# Designing a minibinder for a Deinococcus transcriptional repressor

The binder covers a helical face of a Deinococcus transcriptional repressor, where leucines lie among polar and positively charged side chains, and reaches into the neighbouring loops. Nothing here rests on measurement: every structure and every effect is predicted.

Target sequence: MTMVRNTRQRQAVLQALQTTRSHPDAASIHKAVRQDLPSISLGTVYRTLDALVAGGLAVTIERAGQATRYDFRRDDHHHHAVCRSCGAIFDLEVKDAPHLPPSQLPSGFQVADVRLEVHGFCAECQ

Starting binder: SDYYYRVAYRAYRKGEYVAKKTGIPLEDLFSDDDDDDPELRRLFGDPFYDIFLILADDYRRRAA

Predicted complex (target, then binder):
Amino acid sequence: MTMVRNTRQRQAVLQALQTTRSHPDAASIHKAVRQDLPSISLGTVYRTLDALVAGGLAVTIERAGQATRYDFRRDDHHHHAVCRSCGAIFDLEVKDAPHLPPSQLPSGFQVADVRLEVHGFCAECQ
Amino acid sequence: SDYYYRVAYRAYRKGEYVAKKTGIPLEDLFSDDDDDDPELRRLFGDPFYDIFLILADDYRRRAA
């Protein structure tokens, strides 16, 4: 019997999601992680995936009548709110980054990153 | 501008805040045995506690 630490188990779930190019459900991730960590529970896998989604490192893909599938966010745009009064910077959780159609970009321009920045006044500066 | 590293950094900064507020050294917050600690979860806030614990090994290397 091998006791596997909780942080090791959670890291294995992250690594399994990071390395796949498919959109696995939790059961598929559990099966993959069990190859190295046989004692990991499906509950730990669900909690880890839910945390990754809540933290913005993964997104869910929902289809009617099917198990939730997960996709690791390999790249995303970093968005901020800036208080003009105190200069505080807040991270924004923008689910869908703004998109510019190719006709609004210079010919042949490849977008590497899009950053939304809003300027206003935080609650403390009102 | 790597999104993954920005999320990891925010969770680490939250860990530093919690360490300062509680007096618990940051390296002791990495403990695998405390992943169910409700007071730490309250101080971190969701989802930061879970993210912090998921990335614990990366943070240990950076703290060393």
């Amino acid at each position: 019997m091998t006791m596997v630490r909780n942080t090791r188990q959670r890291q294995a779930v992250l690594q399994a999601l990071q390395t796949t190019r498919s959109h696995p459900d939790a059961a598929s991730i559990h099966k993959a992680v069990r190859q190295d960590l046989p004692s990991i529970s499906l509950g730990t896998v669900y909690r880890t995936l839910d945390a990754l989604v809540a933290g913005g490192l993964a997104v869910t893909i929902e289809r009617a009548g099917q198990a939730t599938r997960y996709d690791f966010r390999r790249d995303d745009h970093h968005h901020h709110a800036v208080c003009r009064s105190c200069g505080a910077i807040f991270d924004l959780e923008v689910k869908d980054a703004p998109h510019l159609p190719p006709s609004q970009l210079p010919s042949g321009f490849q977008v590497a990153d899009v950053r939304l920045e809003v300027h206003g006044f935080c609650a403390e500066c009102q | 501008s790597d999104y993954y590293y920005r999320v990891a950094y925010r969770a680490y900064r939250k860990g530093e805040y919690v360490a300062k507020k509680t007096g618990i050294p940051l390296e002791d917050l990495f403990s695998d045995d405390d992943d169910d600690d409700p007071e730490l979860r309250r101080l971190f806030g969701d989802p930061f506690y879970d993210i912090f614990l998921i990335l614990a090994d990366d943070y240990r290397r950076r703290a060393a």

Edits always belong to the binder. Each design is compared with its parent, the best design so far.

## Helix 4 and the central loop

With D32→L/I51→L, does the binder become less sticky toward the target?

Prediction: No, it becomes stickier, and this design becomes the parent. In the loop, L32 trades a salt bridge with target R5 and a hydrogen bond to target T7 for a backbone hydrogen bond to R5. On helix 4, L51 shifts from target L52 and G55 to A51 and L52. Binder Y3 and L55 gain contact with target L57, so better nonpolar packing may outweigh the lost charge pair.

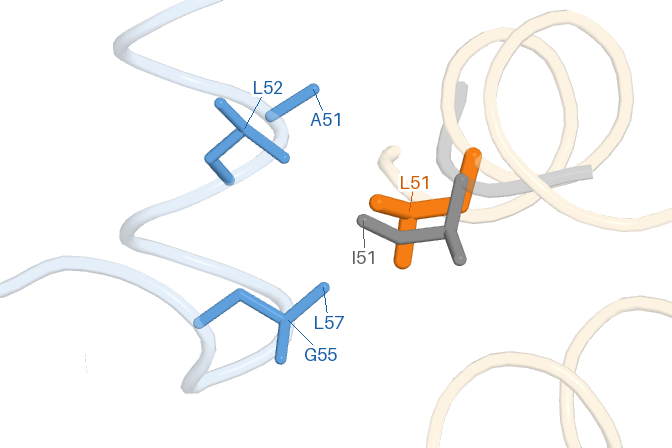
I51→L beside target A51, L52 and G55, with the old side chain gray, the new one orange and target residues blue. Throughout, dashed lines are the polar contacts of just the one model drawn; the text counts only contacts that most of the models share.

Is V7→Y/I54→D a weaker or stronger partner for the target?

Prediction: Much weaker, it appears, with no reliable bound structure. In the parent, V7 on helix 1 touches target L57, and I54 on helix 4 touches target R10 and L14. Tyrosine may crowd the first site, while aspartate would put charge against a leucine.

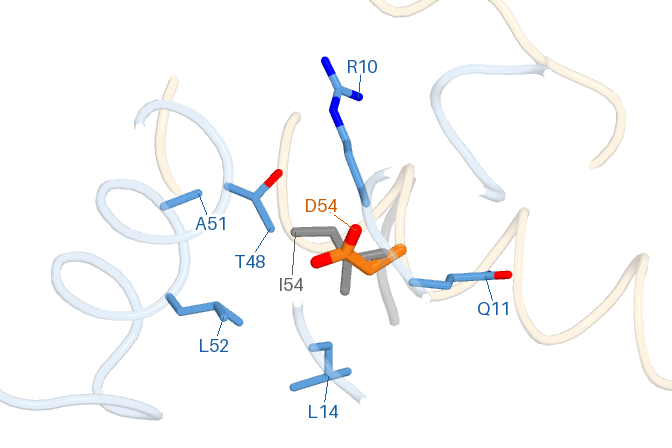
I54→D overlaid on the parent's pose, near target R10, L14 and L52.

What happens to binding when the binder carries D34→G/P47→K?

Prediction: Binding probably deteriorates, and the binder's placement becomes uncertain. These loop edits remove D34's salt bridges to target R10 and R47 and the proline ring resting on target A51 and A54. Both may also loosen the backbone.

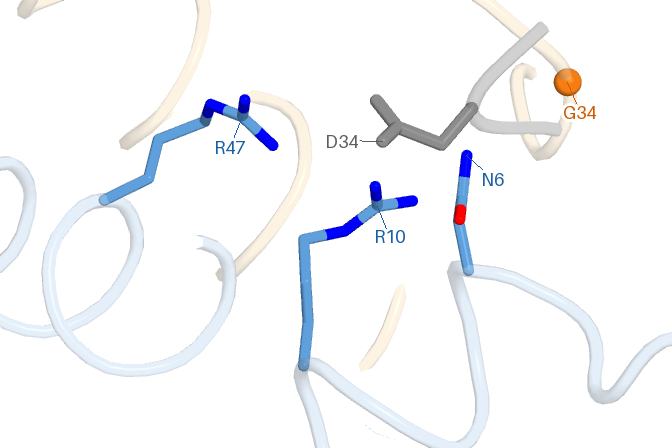
D34→G near target N6, R10 and R47.

## Helix 1 and the rest of the contact face

Does Y3→R/S31→E/D34→P make the binder less sticky?

Prediction: No, stickier, and all three edits are kept. R3 still lies against target L57 and R73, but loses tyrosine's hydrogen bonds and brings like charges together. E31 drops a backbone hydrogen bond to target R5, and P34 gives up both salt bridges. Binder L53 gains contact with target T7 and R10, yet the contacts hardly explain the improvement.

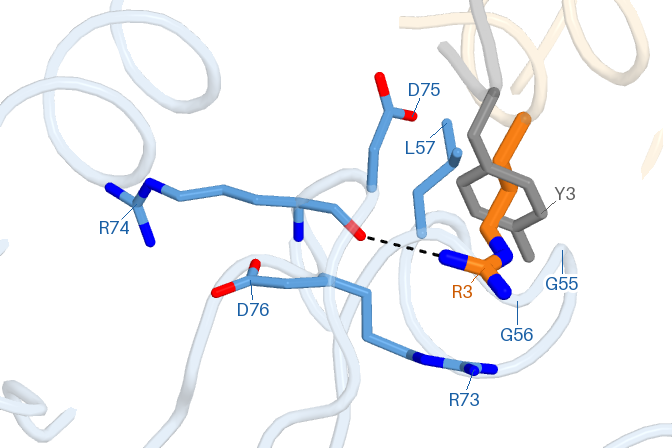
Y3→R near target G56, L57 and R73.

Is Y4→A/D33→E a weaker or stronger partner?

Prediction: Far weaker, it appears, and no dependable pose emerges. Y4 only grazes target L14, Q18, L57 and F72 in the parent, while D33 touches target N6. Such light contacts explain little, though the ring may also support the binder's fold.

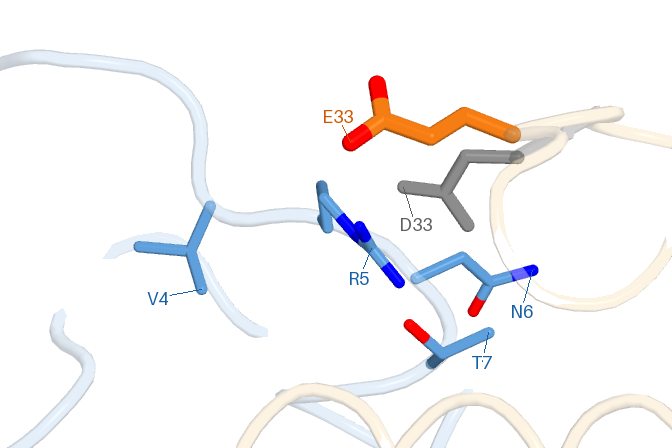
D33→E overlaid on the parent's pose, beside target R5 and N6.

What happens to binding with R3→K/I54→L?

Prediction: Binding probably deteriorates sharply. K3 leaves target L57 and R73 for G56 and a salt bridge with D76, while L54 exchanges target T48 for Q11. The binder shifts, and its L51, L53 and L55 each lose a contact, suggesting that shape matters even when chemistry is conserved.

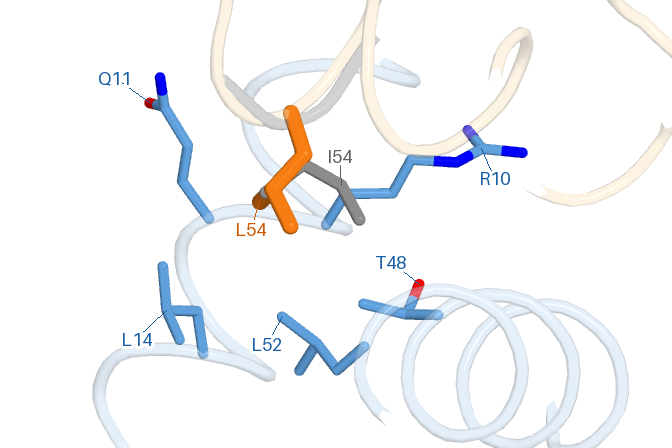
I54→L near target Q11, L14 and T48, with the parent overlaid on the new pose.

With R3→Y/P47→Y, does the binder become less sticky?

Prediction: Yes, less sticky. Y3 keeps target L57 and R73 and hydrogen-bonds to the backbone of target G55; Y47 covers target A51 and A54, as proline does. Binder R41 now approaches target R47, so repulsion or a less rigid loop may be responsible.

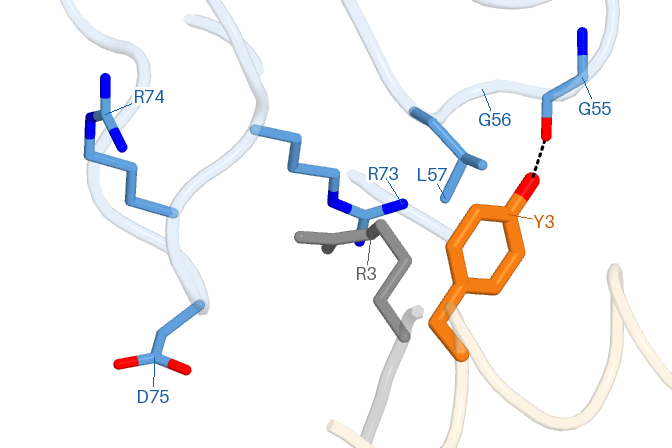
R3→Y near target G55, L57 and R73.

## Helices 2 and 4 and their surroundings

Is D33→L/D50→Q/I54→D a weaker or stronger partner?

Prediction: Much weaker, it appears, with no trustworthy pose. Leucine replaces the loop residue touching target N6, and neutral glutamine cannot keep D50's salt bridge to target R10. Aspartate again displaces I54, whose nonpolar bulk seems suited to target L14, T48 and L52.

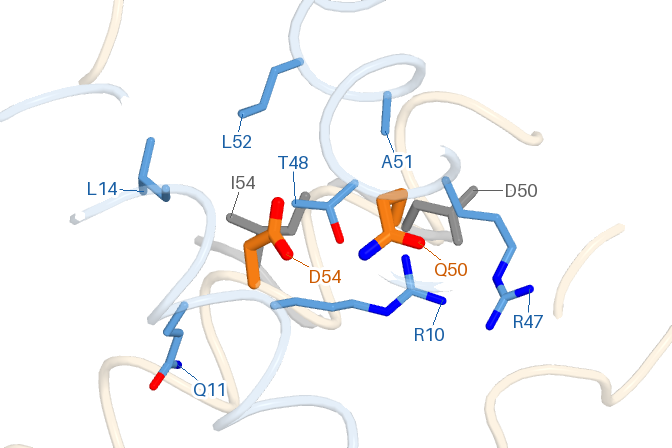
I54→D and D50→Q overlaid on the parent's pose, near target R10, L14 and L52.

What happens to binding with F30→L/D50→E?

Prediction: Binding probably improves greatly, making this the new parent. On helix 2, F30 only brushes target R5, whereas L30 settles against target T7. E50, one carbon longer than aspartate, forms salt bridges with both target R10 and R47. Better fit and longer reach may each contribute.

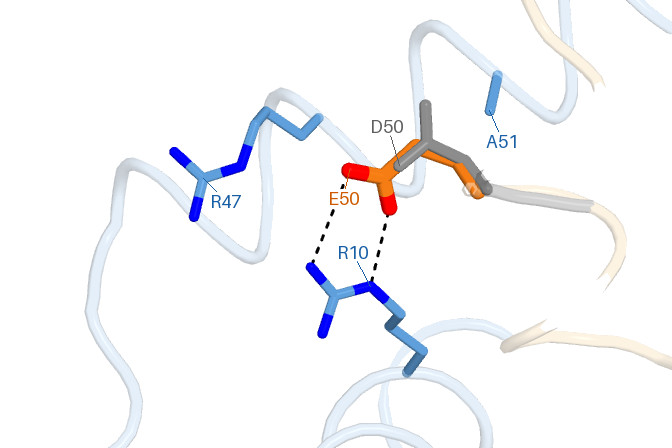
D50→E with target R10, R47 and A51.

Does R3→W/Y4→W/E31→Q leave the binder less sticky?

Prediction: Yes, far less sticky. In this parent, R3 forms a salt bridge with target D76 and E31 with target R5; both disappear, although Q31 still hydrogen-bonds to R5. Y4's packing on target L14, L57 and F72 dwindles to a glancing touch on L57. Both tryptophans seem to fit poorly.

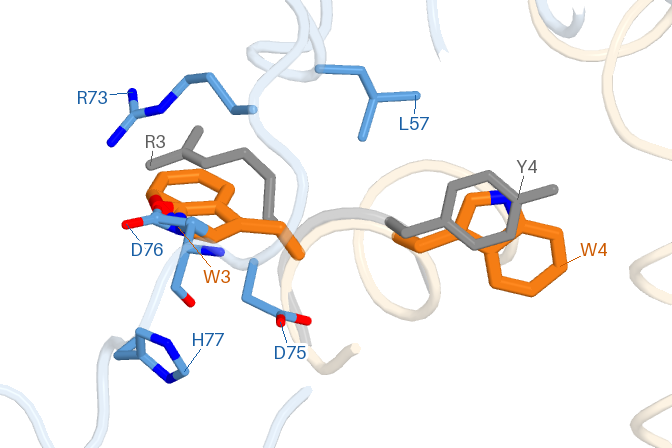
R3→W and Y4→W near target L57, R73 and D76, with the parent overlaid on the new pose.

Is L30→T/L53→W a weaker or stronger partner?

Prediction: Weaker, it appears. The shorter T30 loses hold of target T7. On helix 4, W53 takes up that contact and makes a backbone hydrogen bond to target Q11, but leaves target R10. Binder E31 also loses its salt bridge, so the new contacts may not repay the losses.

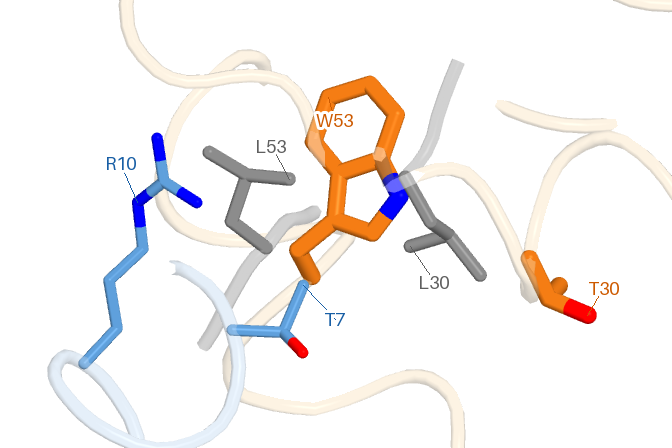
L53→W and L30→T near target T7 and R10.

What happens to binding with P25→S/P47→A?

Prediction: Binding probably deteriorates. Neither proline nor serine at loop position 25 makes lasting target contact, while A47 scarcely reaches target A51 and A54. Losing P47's snug ring is a plausible cause, though either edit could loosen the fold.

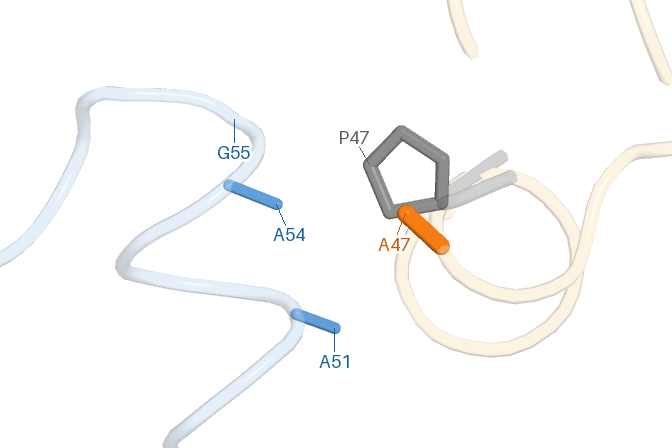
P47→A beside target A51 and A54.

With E31→R/E50→A, does the binder become less sticky?

Prediction: Yes, much less sticky, with no convincing bound structure. The parent's E31 pairs with target R5, and its E50 with target R10 and R47. Reversing one charge and removing the other probably suits this arginine-rich surface badly.

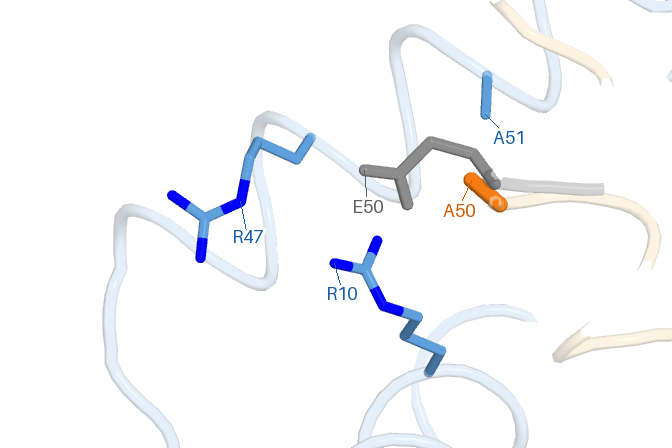
E50→A near target R10, R47 and A51.

## The loops and adjoining helices

Is L30→W/P34→G a weaker or stronger partner?

Prediction: Far weaker, it appears. W30 still touches target T7, and position 34 stays at the fringe of the interface, though binder D35 loses its packing on target R47. These small changes hardly explain the drop; glycine may make the loop too flexible.

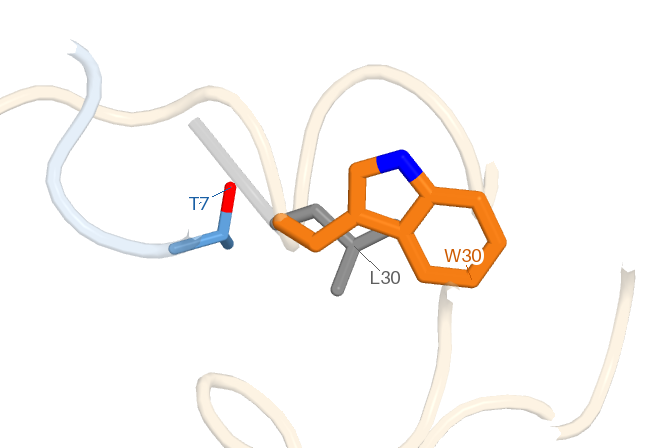
L30→W against target T7.

What happens to binding with L51→R/I54→P?

Prediction: Binding probably deteriorates severely, and no pose is reliable. Arginine puts charge where L51 meets target A51 and L52. Proline removes I54's broad contact with target R10, L14, T48 and L52, and may kink helix 4.

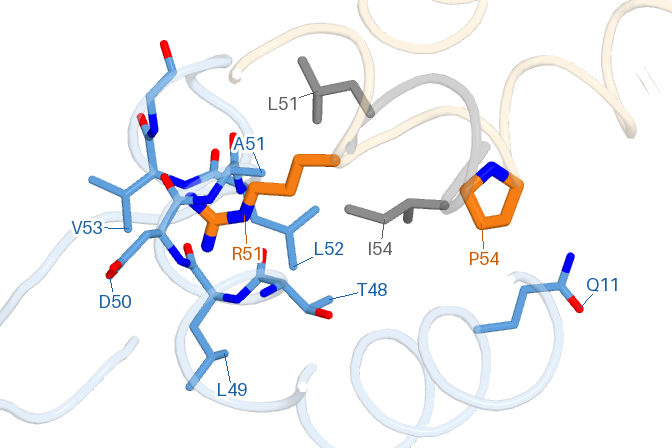
I54→P and L51→R overlaid on the parent's pose, near target T48, A51 and L52.

Does P34→G/P47→K/L55→M make the binder less sticky?

Prediction: Yes, far less sticky. G34 stays peripheral, K47 keeps target A54 but loses A51, and M55 only skims target L57. The binder shifts, losing the target contacts of its L30, E31 and L32 while gaining others through its D33 and D57. Removing two prolines may leave the loops less well ordered.

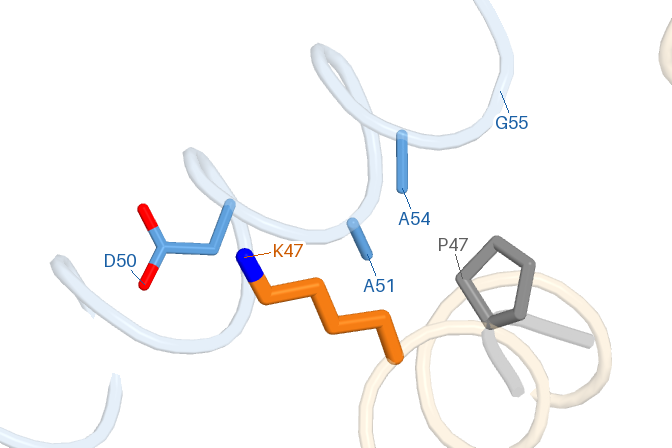
P47→K near target A51 and A54.

Is D35→Y/L55→T a weaker or stronger partner?

Prediction: Stronger, it appears, and both edits are carried forward. In the loop, Y35 gives up a salt bridge but still lies against target R47, and aromatic rings pair well with arginine. T55 lets go of target L57, while binder I54's backbone and D58 gain hydrogen bonds to target Q11, perhaps because helix 4 settles differently.

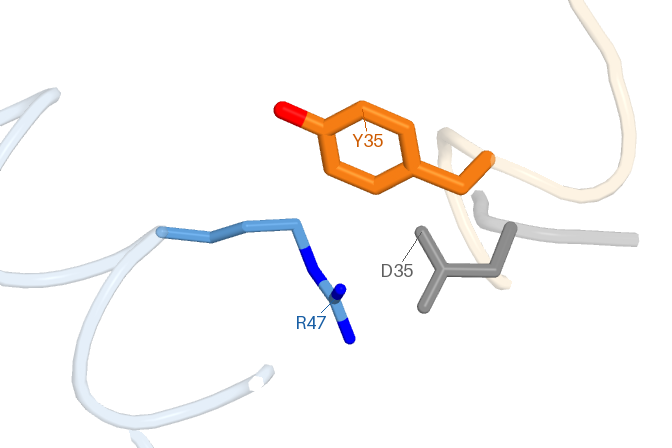
D35→Y beside target R47.

What happens to binding with Y35→D/E50→D?

Prediction: Binding probably deteriorates. D35 regains the salt bridge to target R47, and D50 matches this parent's E50 in contacting target R10 and A51. However, binder I54 and D58 lose their hydrogen bonds to target Q11, and binder E31 its bond to target N6. An extra salt bridge apparently cannot compensate.

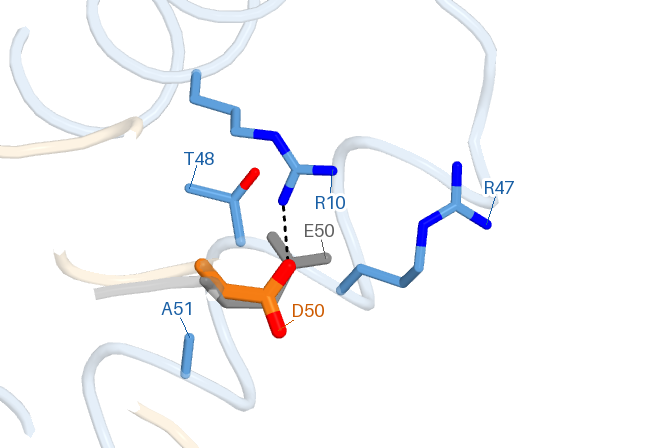
E50→D near target R10, R47 and A51.

## What this target wants

The best design combines Y3→R/F30→L/S31→E/D32→L/D34→P/D35→Y/D50→E/I51→L/L55→T. It is predicted to bind far better than the start, with a confidently modelled interface.

Final binder: SDRYYRVAYRAYRKGEYVAKKTGIPLEDLLELDPYDDPELRRLFGDPFYELFLITADDYRRRAA

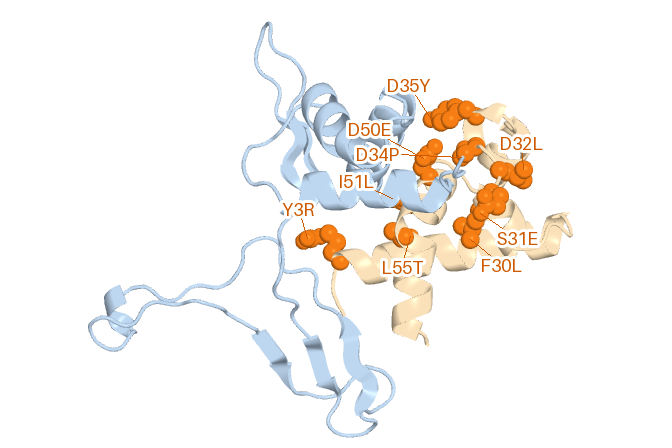
The final complex, with the target pale blue, the binder pale orange and side chains that differ from the start as orange spheres.

Because edits come in groups, individual preferences are inferences. The predictions favor a closely fitted nonpolar centre: binder I54 against target L14, T48 and L52, supported by binder L51 and L53, with binder P47 over target A51 and A54. On helix 1, they favor R3, Y4 and V7 around target L57, with R3 also reaching a target aspartate.

At the polar edge, they favor glutamates at binder positions 31 and 50, facing target R5 and R10. They also favor binder L30 against target T7, binder Y35 against target R47, and hydrogen bonds to target N6 and Q11.

The predictions argue against replacing binder I54 or P47, even with similar side chains, and against glycine at 34, tryptophan at 3, 4, 30 or 53, and losing both glutamates.